# Designing an antibody Fv against a YgjP-like protein

The target is the YgjP-like metallopeptidase domain-containing protein from Eubacteriales.

Target sequence: MLRARAKRELPARVAAYAAAMGVTPAGVRITSARTRFGSCNARNSLCFSCYLMANAQPAIDYVIVHELAHIRHKNHSAAFWAEVAKVFPDYRTRRAMLFMPALEKETM

Starting Fv, with heavy (HC) and light (LC) chains each numbered sequentially: VH: EVQLVQSGGDLVQPGGSLRLSCAVSGFTSDASIMTWVRQAPGRGLEWVSLIILPYSTSYADSVKGRFTISRDNSKNTLYLQMNSLRVEDTAVYYCARGDVSLFKPYEKDYWGQGTLVTVSS VL: DIQMTQSPSALSASVGDRVTITCQASQDVYNKLNWYQQKPGKAPKLLIYDASKLYTGVPSRFSGGGSGTDFTFTISSLQPEDIATYYCHQGYLLKYTFGQGTKVELK

Predicted complex (target, then binder):
């Protein structure tokens, strides 16, 4: 359920924000990680946990922008947060909305 | 082929309201960025609003709080609801659609034919 | 907001002339700079996207260059059908901006 939604919805939304931010990810993959919602590796490949999809859309979009900003900054410096804030000045509010679903079945 | 057909332009008084429509034929894509752009008579182009489907919106400061961009997926139609209209909102309004993808830069750029909104007493 | 300053505001040129228009952004827009052509009574048409990429079906006499804050648009040999107003557009982030336009006329 969440994995199918993630595969259907996330690549398109990543493409839209990547275009807006002027960056190009090498790829987008969906995982079942429970320790983080997203990642960006040194080769600019992005991964997103399918459990991200249990969150509200503003929080999902924040995670997308967070990982895209790593294409320019492979750290969490002031420059990284400035890049995120250019897209979402309210990123702190969006981040605070995030939750990891409980280990029960994906029934929500 | 994709076409954008606009309607809803009219003469309205200051303080009035109007809803513009932009009917999109030919596709549904979650990657699409749709926009409204206006042009006052004899003036240049001015960006008004955009939407990244399904709900992420942005507005020019001159219209924020008065205009609302939205889309009806069942009719494949983009709307611009304009409230508290002012004389300076008088313009031809264009809708536009740009497709994007991870693997292809802008392949398609589509514009409606424009519709005139006149705000005067 | 990112301001786009376009120069010149108008120019006159002869058929066959090289025409150059510049656009300056108030901050870095990377390569997210597009060029549109507009003829009277018509919707704008995309010519160049992402600073330098030619849109499908656009003649090769049109080109673009630059990055960051300073961009150029060139018509290598002006044709009569190129008489129009040209706009730069920054597509960086979620708040777009157009330049004020450059009207190109025949001498």
């Amino acid at each position: 359920m969440l994995r199918a939604r993630a595969k259907r919805e996330l690549p398109a939304r990543v493409a839209a924000y990547a275009a807006a931010m002027g960056v190009t990810p090498a790829g987008v993959r969906i995982t079942s990680a429970r320790t983080r919602f997203g990642s960006c590796n040194a080769r600019n490949s992005l991964c997103f946990s399918c459990y991200l999809m249990a969150n509200a859309q503003p929080a999902i979009d924040y995670v997308i922008v967070h990982e895209l900003a790593h294409i320019r900054h492979k750290n969490h410096s002031a420059a990284f947060w400035a890049e995120v804030a250019k897209v979402f000045p309210d990123y702190r509010t969006r981040r605070a909305m995030l939750f990891m679903p409980a280990l029960e079945k994906e029934t929500m | 082929e994709v076409q954008l057909v606009q309607s809803g332009g009219d003469l309205v008084q200051p303080g009035g309201s109007l809803r513009l429509s932009c009917a999109v034929s030919g596709f549904t894509s979650d990657a699409s960025i749709m926009t409204w752009v206006r042009q006052a008579p004899g003036r240049g182009l001015e960006w008004v609003s955009l939407i990244i489907l399904p709900y992420s919106t942005s507005y020019a400061d001159s219209v924020k709080g008065r205009f609302t961009i939205s889309r009806d997926n069942s009719k494949n139609t983009l709307y611009l609801q304009m409230n508290s209209l002012r004389v300076e909102d008088t313009a031809v309004y264009y809708c536009a659609r740009g497709d994007v993808s991870l693997f292809k830069p802008y392949e398609k750029d589509y514009w409606g034919q424009g519709t005139l909104v006149t705000v005067s007493s | 907001d990112i301001q786009m300053t376009q120069s010149p505001s108008a120019l006159s040129a002869s058929v066959g002339d090289r025409v150059t228009i510049t656009c300056q952004a108030s901050q870095d827009v990377y390569n997210k700079l597009n060029w549109y052509q507009q003829k009277p009574g018509k919707a704008p048409k995309l010519l160049i996207y992402d600073a330098s990429k030619l849109y499908t079906g656009v003649p090769s006499r049109f080109s673009g260059g630059g990055s960051g804050t300073d961009f150029t648009f060139t018509i290598s040999s002006l044709q009569p059908e190129d008489i129009a107003t040209y706009y730069c557009h920054q597509g960086y982030l979620l708040k777009y901006t157009f330049g004020q336009g450059t009207k190109v006329e025949l001498k």

All structures and outcomes here come from computed predictions, not from measurements.

## 1. HC Tyr55Phe + LC Leu93Phe

Problem: The starting Fv is the reference until a design improves on it. HC Tyr55 grazes target Gln57, while LC Leu93 packs against target Lys86 and forms a backbone-to-backbone hydrogen bond with target Ala20. What happens when both become phenylalanine?

Solution: This design is a much poorer predicted binder, with no reliably modelled pose. Either the lost hydroxyl at HC 55 or the added ring at LC 93 could be responsible.

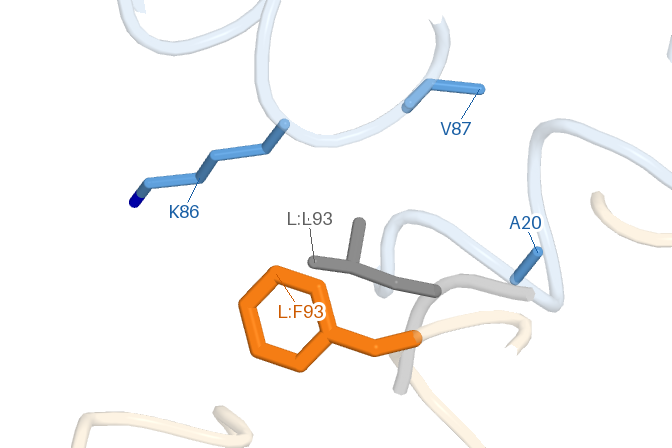
LC Leu93Phe is overlaid on the reference pose, with the old side chain gray, the new one orange, and target Ala20, Lys86 and Val87 blue. In every panel, a dashed line is a polar contact in that particular model; the description keeps to bonds found in a majority of the models.

## 2. HC Asp30Asn + HC Ser56Phe

Problem: HC Asp30 only brushes target Ala12, whereas HC Ser56 hydrogen-bonds to target Arg13, Tyr17 and Asp61. How do asparagine and phenylalanine fare in their places?

Solution: The pair is predicted to destabilize the complex severely, leaving its geometry uncertain. Phenylalanine cannot make serine's side-chain hydrogen bonds, a plausible cause, though HC Asp30Asn may contribute.

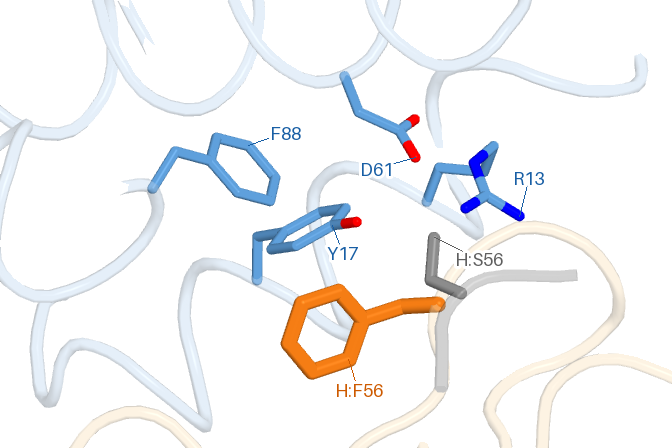
HC Ser56Phe is laid onto the reference pose near target Arg13, Tyr17, Asp61 and Phe88.

## 3. LC Leu94Ile

Problem: LC Leu94 rests against target Tyr17. What does its isomer, isoleucine, do here?

Solution: It is expected to hurt greatly, and no dependable pose emerges. Size and hydrophobicity hardly change, which suggests that branching next to the backbone fits poorly.

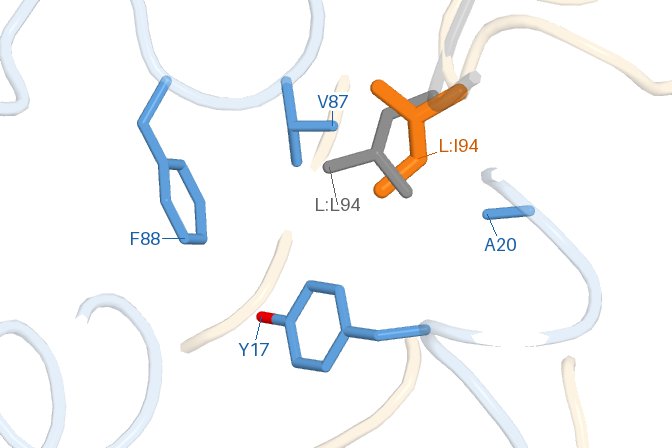
LC Leu94Ile is superimposed on the reference pose beside target Tyr17, Ala20, Val87 and Phe88.

## 4. HC Ser32Tyr + LC Gly91Asn

Problem: HC Ser32 has no consistent target contact, and LC Gly91 just reaches target Ala19 and Ala20. What follows from enlarging both?

Solution: The design is expected to be a much weaker binder and cannot be placed with confidence. Added bulk may disturb the binding loops, but the effects of the two substitutions cannot be separated.

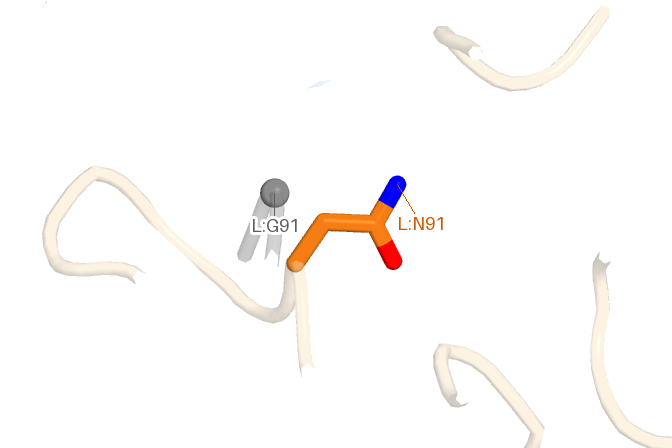
LC Gly91Asn is shown with no target residue close enough to draw.

## 5. LC Leu93Phe

Problem: LC Leu93 lies against target Lys86, its backbone bonded to target Ala20. What does phenylalanine do without an accompanying HC substitution?

Solution: Alone, it gives a far poorer predicted binder with an unresolved pose, enough to account for design 1. A rigid ring may keep the backbone from approaching target Ala20.

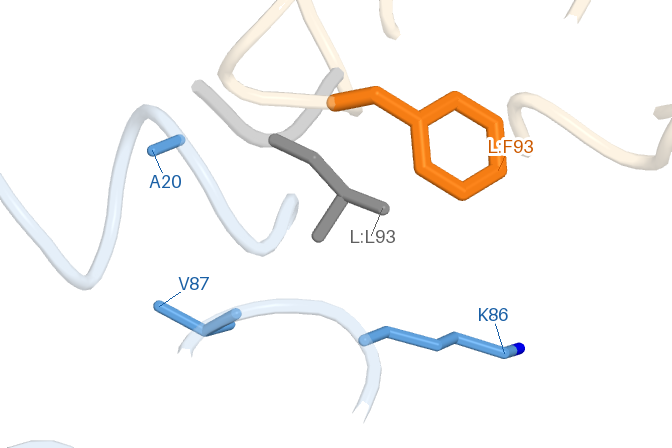
LC Leu93Phe is overlaid on the reference pose with target Ala20, Lys86 and Val87.

## 6. LC Leu93Arg

Problem: The same leucine, beside target Ala20 and Lys86, now becomes arginine. How does a long, charged side chain compare?

Solution: Arginine is expected to hurt, though less than phenylalanine. Its contacts are uncertain, but both its bulk and its positive charge could be unwelcome near target Lys86.

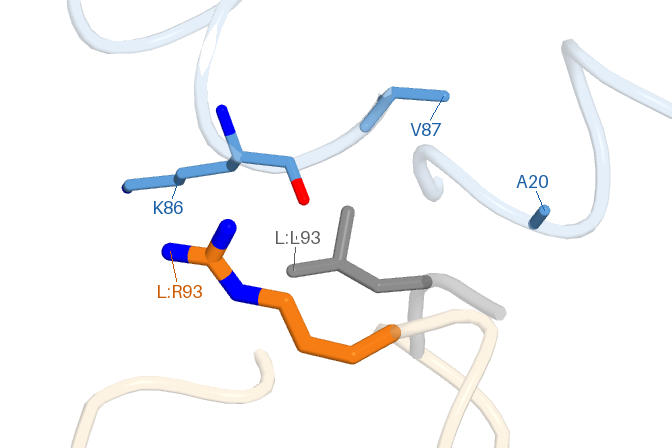
LC Leu93Arg is placed on the reference pose near target Ala20, Lys86 and Val87.

## 7. HC Tyr55Gly + LC Tyr92His

Problem: HC Tyr55 lightly touches target Gln57, and LC Tyr92 packs against target Met21. What comes of trading these tyrosines for glycine and histidine?

Solution: A large destabilization is predicted, with no trustworthy pose. Histidine offers target Met21 less hydrophobic surface, and glycine may loosen CDR-H2; either could matter.

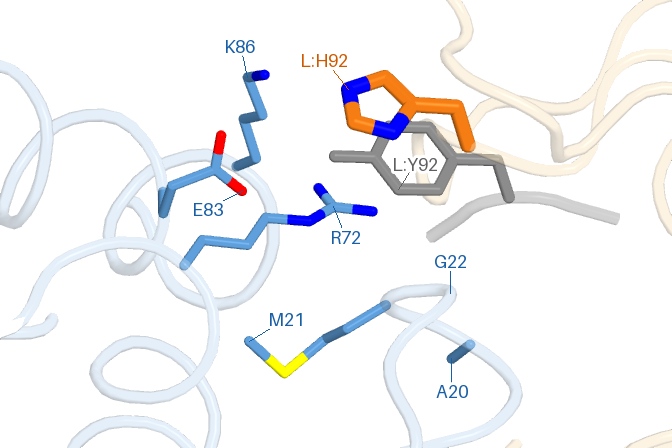
LC Tyr92His appears with target Ala20, Met21, Gly22, Arg72, Glu83 and Lys86.

## 8. LC Gly91Phe

Problem: LC Gly91 makes only glancing contact with target Ala19 and Ala20. What does adding an aromatic ring do?

Solution: The result is a poorer predicted binder. LC Phe91 packs against target Ala19, HC Phe103 gains contact with target Pro11 and Val28, and LC Tyr92 meets target Gly22. These gains do not explain the outcome, and show that extra contact need not improve a design.

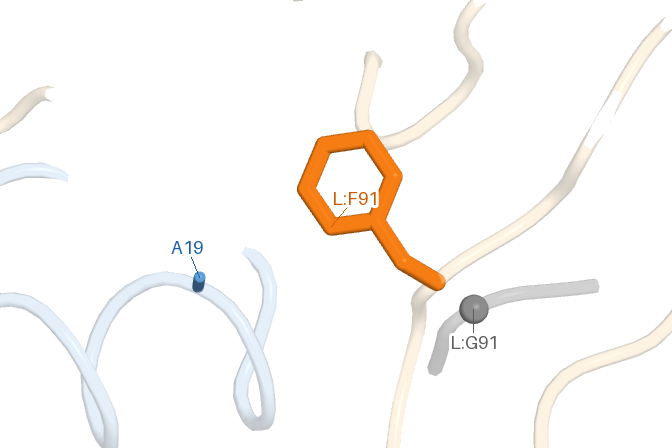
LC Gly91Phe is shown beside target Ala19.

## 9. HC Ala31Tyr + LC Lys32Tyr

Problem: HC Ala31 sits against target Ala12. LC Lys32 hydrogen-bonds to the backbone of target Ala19 and lies along target Ala19 and Gly22. How does tyrosine fare at both positions?

Solution: This is expected to be a far weaker binder, and its placement is unclear. Tyrosine may fail to reproduce lysine's hydrogen bond, overfill alanine's space, or both.

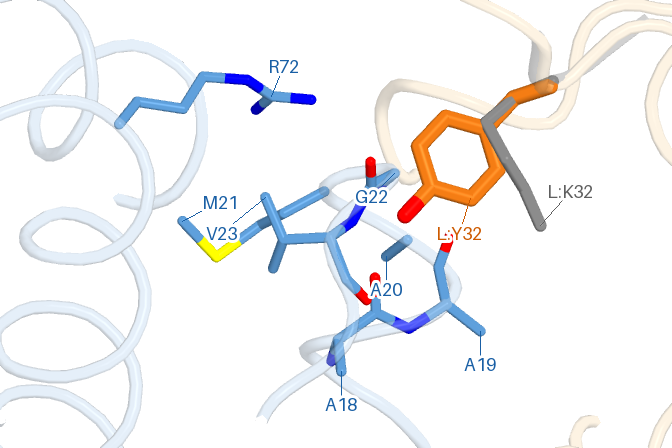
LC Lys32Tyr is laid onto the reference pose near target Ala18 through Val23 and Arg72.

## 10. LC Leu94Val

Problem: LC Leu94 contacts target Tyr17. What happens with the smaller valine?

Solution: Valine is predicted to destabilize the complex sharply, and no pose is well supported. Like isoleucine, it branches at the beta carbon, strengthening the inference that leucine's shape and reach matter.

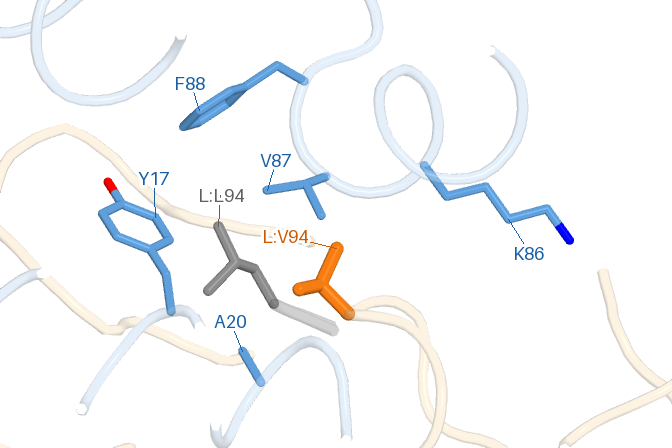
LC Leu94Val appears among target Tyr17, Ala20, Lys86, Val87 and Phe88.

## 11. LC Gly91Tyr

Problem: LC Gly91 skims target Ala19 and Ala20. How does a ring carrying a hydroxyl compare with glycine?

Solution: Tyrosine is expected to hurt, and its contacts cannot be assigned reliably. Together with design 8, this suggests that an aromatic ring is too large for the position.

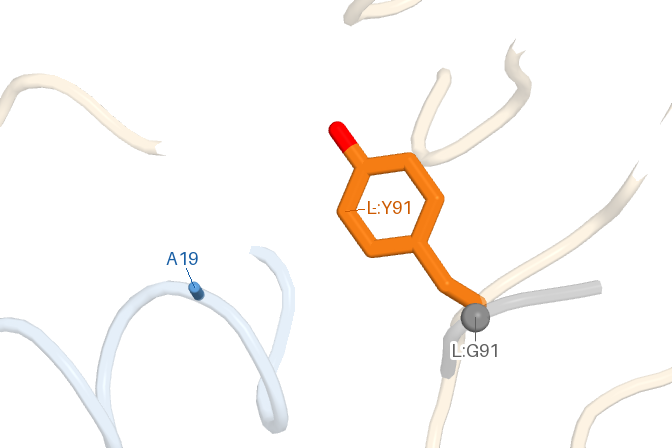
LC Gly91Tyr is drawn next to target Ala19.

## 12. LC Tyr92Asp

Problem: LC Tyr92 leans on target Met21. What is the effect of a short, acidic side chain?

Solution: The design is a much poorer predicted binder, without a settled pose. The likely costs are the lost packing between ring and methionine and a charge placed near a nonpolar surface.

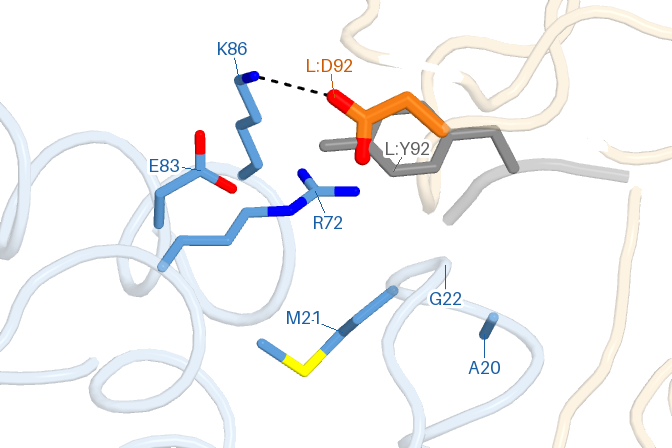
LC Tyr92Asp is shown with target Ala20, Met21, Gly22, Arg72, Glu83 and Lys86.

## 13. HC Ala31Gly + LC Tyr30Trp

Problem: HC Ala31 touches target Ala12, and LC Tyr30 packs against target Arg72. What if the first shrinks and the second grows?

Solution: Together they are expected to hurt badly, and the binding geometry is uncertain. Glycine removes a packing methyl group and tryptophan may fit awkwardly, but neither is tested alone.

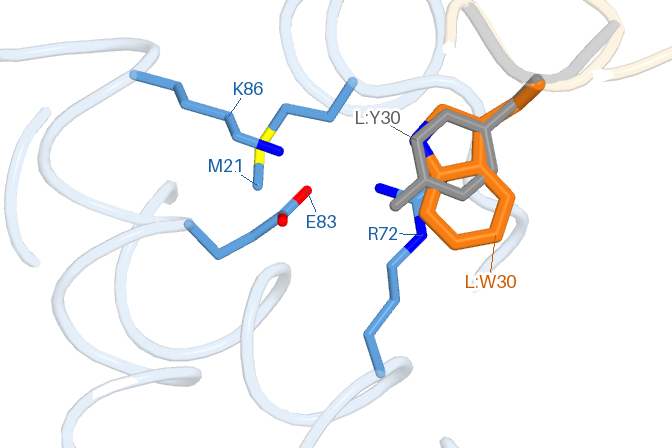
LC Tyr30Trp is superimposed on the reference pose beside target Met21, Arg72, Glu83 and Lys86.

## 14. LC Lys32Ile

Problem: LC Lys32 packs along target Ala19 and Gly22 and hydrogen-bonds to the former's backbone. How does a purely hydrophobic replacement fare?

Solution: A much weaker binder is expected, with no credible pose. Isoleucine lacks lysine's reach and amino group, so losing the hydrogen bond is a likely cause.

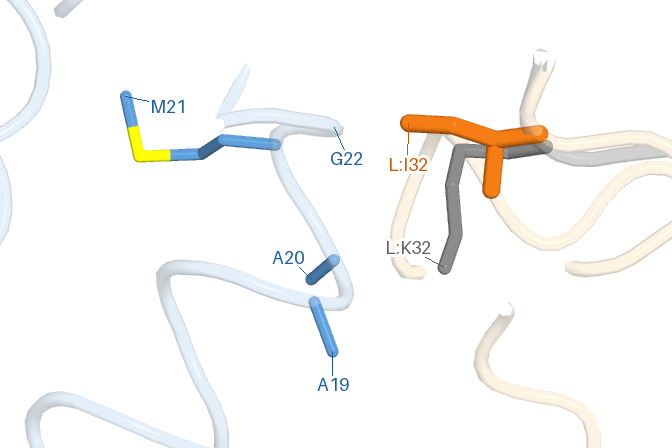
LC Lys32Ile is overlaid on the reference pose with target Ala19, Ala20, Met21 and Gly22.

## 15. HC Tyr55Asp

Problem: HC Tyr55 has only marginal contact with target Gln57. What does aspartate do there?

Solution: It is predicted to destabilize the complex greatly, and the Fv cannot be positioned reliably. Tyrosine's faint contact does not explain so large an effect.

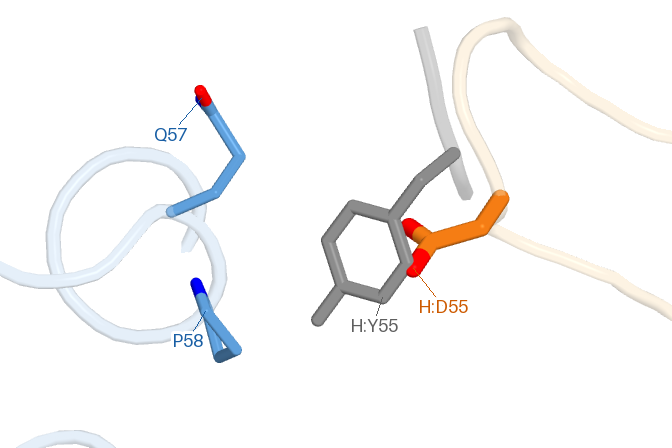
HC Tyr55Asp appears near target Gln57 and Pro58.

## 16. LC Gly91Asn + LC Leu93Gly

Problem: The reference is still the starting Fv. LC Gly91 brushes target Ala19 and Ala20, while LC Leu93 packs against target Lys86 and shares a backbone hydrogen bond with target Ala20. What happens when one gains a side chain and the other loses its own?

Solution: This design is a far better predicted binder and becomes the reference, carrying both substitutions forward. LC Asn91 only grazes target Ala20. LC Gly93 keeps the backbone bond but gives up the packing on target Lys86, which now hydrogen-bonds to LC Gln27. LC Tyr30 also gains a hydrogen bond to target Glu83.

Across the interface, HC Tyr55 gains packing against target Arg13, HC Leu53 and HC Ser56 lose their hydrogen bonds to that arginine, and HC Ile52 leaves target Ala16. Removing leucine may let the LC settle toward target Glu83 and Lys86, although neither substitution can be credited alone.

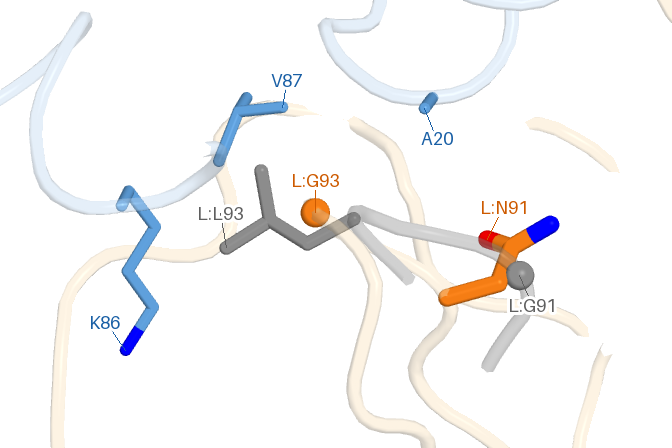
LC Gly91Asn + LC Leu93Gly is shown with target Ala20, Lys86 and Val87.

## 17. LC Leu94Ile

Problem: In the new reference, LC Leu94 packs against target Val87. How does isoleucine fare in this setting?

Solution: It is again expected to hurt greatly and yields no convincing pose, so leucine stays. The same result in both backgrounds suggests that beta branching suits this position poorly.

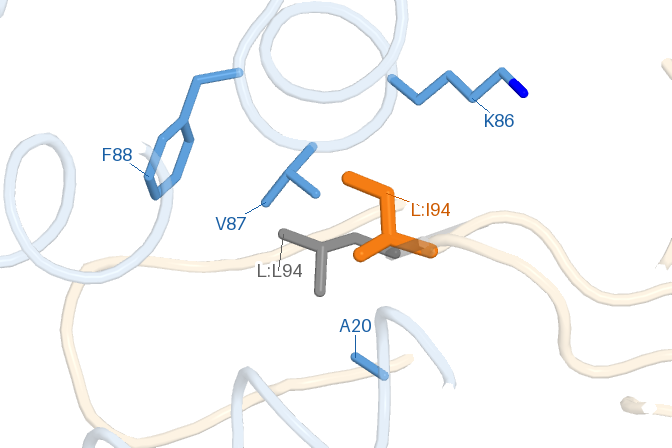
LC Leu94Ile is drawn beside target Ala20, Lys86, Val87 and Phe88.

## 18. HC Ser56Thr

Problem: In the reference, HC Ser56 hydrogen-bonds to target Tyr17. What does threonine's extra methyl group do?

Solution: The substitution is predicted to stabilize the complex and is kept. HC Thr56 retains the hydrogen bond and also packs against target Tyr17, while HC Tyr55 loses its packing on target Arg13. Threonine probably helps by adding nonpolar contact while preserving the hydroxyl, which phenylalanine removes in design 2.

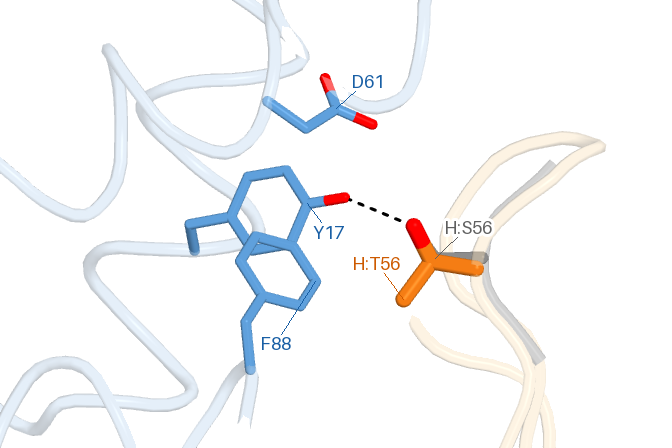
HC Ser56Thr appears with target Tyr17, Asp61 and Phe88.

## What the predictions favor

Design 18 is the best overall. It carries HC Ser56Thr + LC Gly91Asn + LC Leu93Gly and is a far better predicted binder than the starting Fv, with a confidently modelled interface.

Final sequence: VH: EVQLVQSGGDLVQPGGSLRLSCAVSGFTSDASIMTWVRQAPGRGLEWVSLIILPYTTSYADSVKGRFTISRDNSKNTLYLQMNSLRVEDTAVYYCARGDVSLFKPYEKDYWGQGTLVTVSS VL: DIQMTQSPSALSASVGDRVTITCQASQDVYNKLNWYQQKPGKAPKLLIYDASKLYTGVPSRFSGGGSGTDFTFTISSLQPEDIATYYCHQNYGLKYTFGQGTKVELK

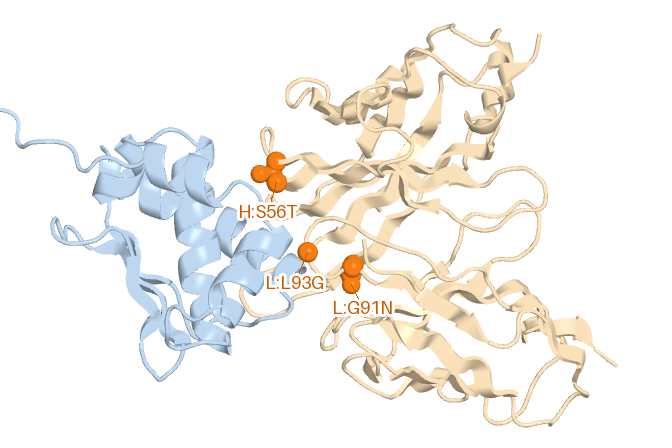
The whole final complex shows the target in pale blue, the binder in pale orange, and side chains that differ from the start as orange spheres.

The predictions favor an LC that hydrogen-bonds to the target's backbone, through the long LC Lys32 side chain at target Ala19 and the LC Gly93 backbone at target Ala20. Glycine at LC 93 is favored together with asparagine at LC 91. Nearby, aromatic LC Tyr92 packs against target Met21 and Lys86, and LC Leu94 meets target Val87. LC Tyr30 and LC Tyr92 hydrogen-bond to target Glu83, and LC Gln27 to target Lys86.

On the HC, they favor a small hydroxyl-bearing residue at position 56, with threonine ahead of serine against target Tyr17, and retaining HC Tyr55 beside target Gln57. HC Val100 covers target Ala15 and Ala19, HC Leu102 meets target Val14, Ala15, Pro25 and Val28, and HC Phe103 lies on target Ala26 and Gly27, although no design varies these hydrophobic residues.

The predictions disfavor aromatic rings at LC 91, phenylalanine or arginine at LC 93, beta-branched residues at LC 94, isoleucine at LC 32, and aspartate at LC 92 or HC 55.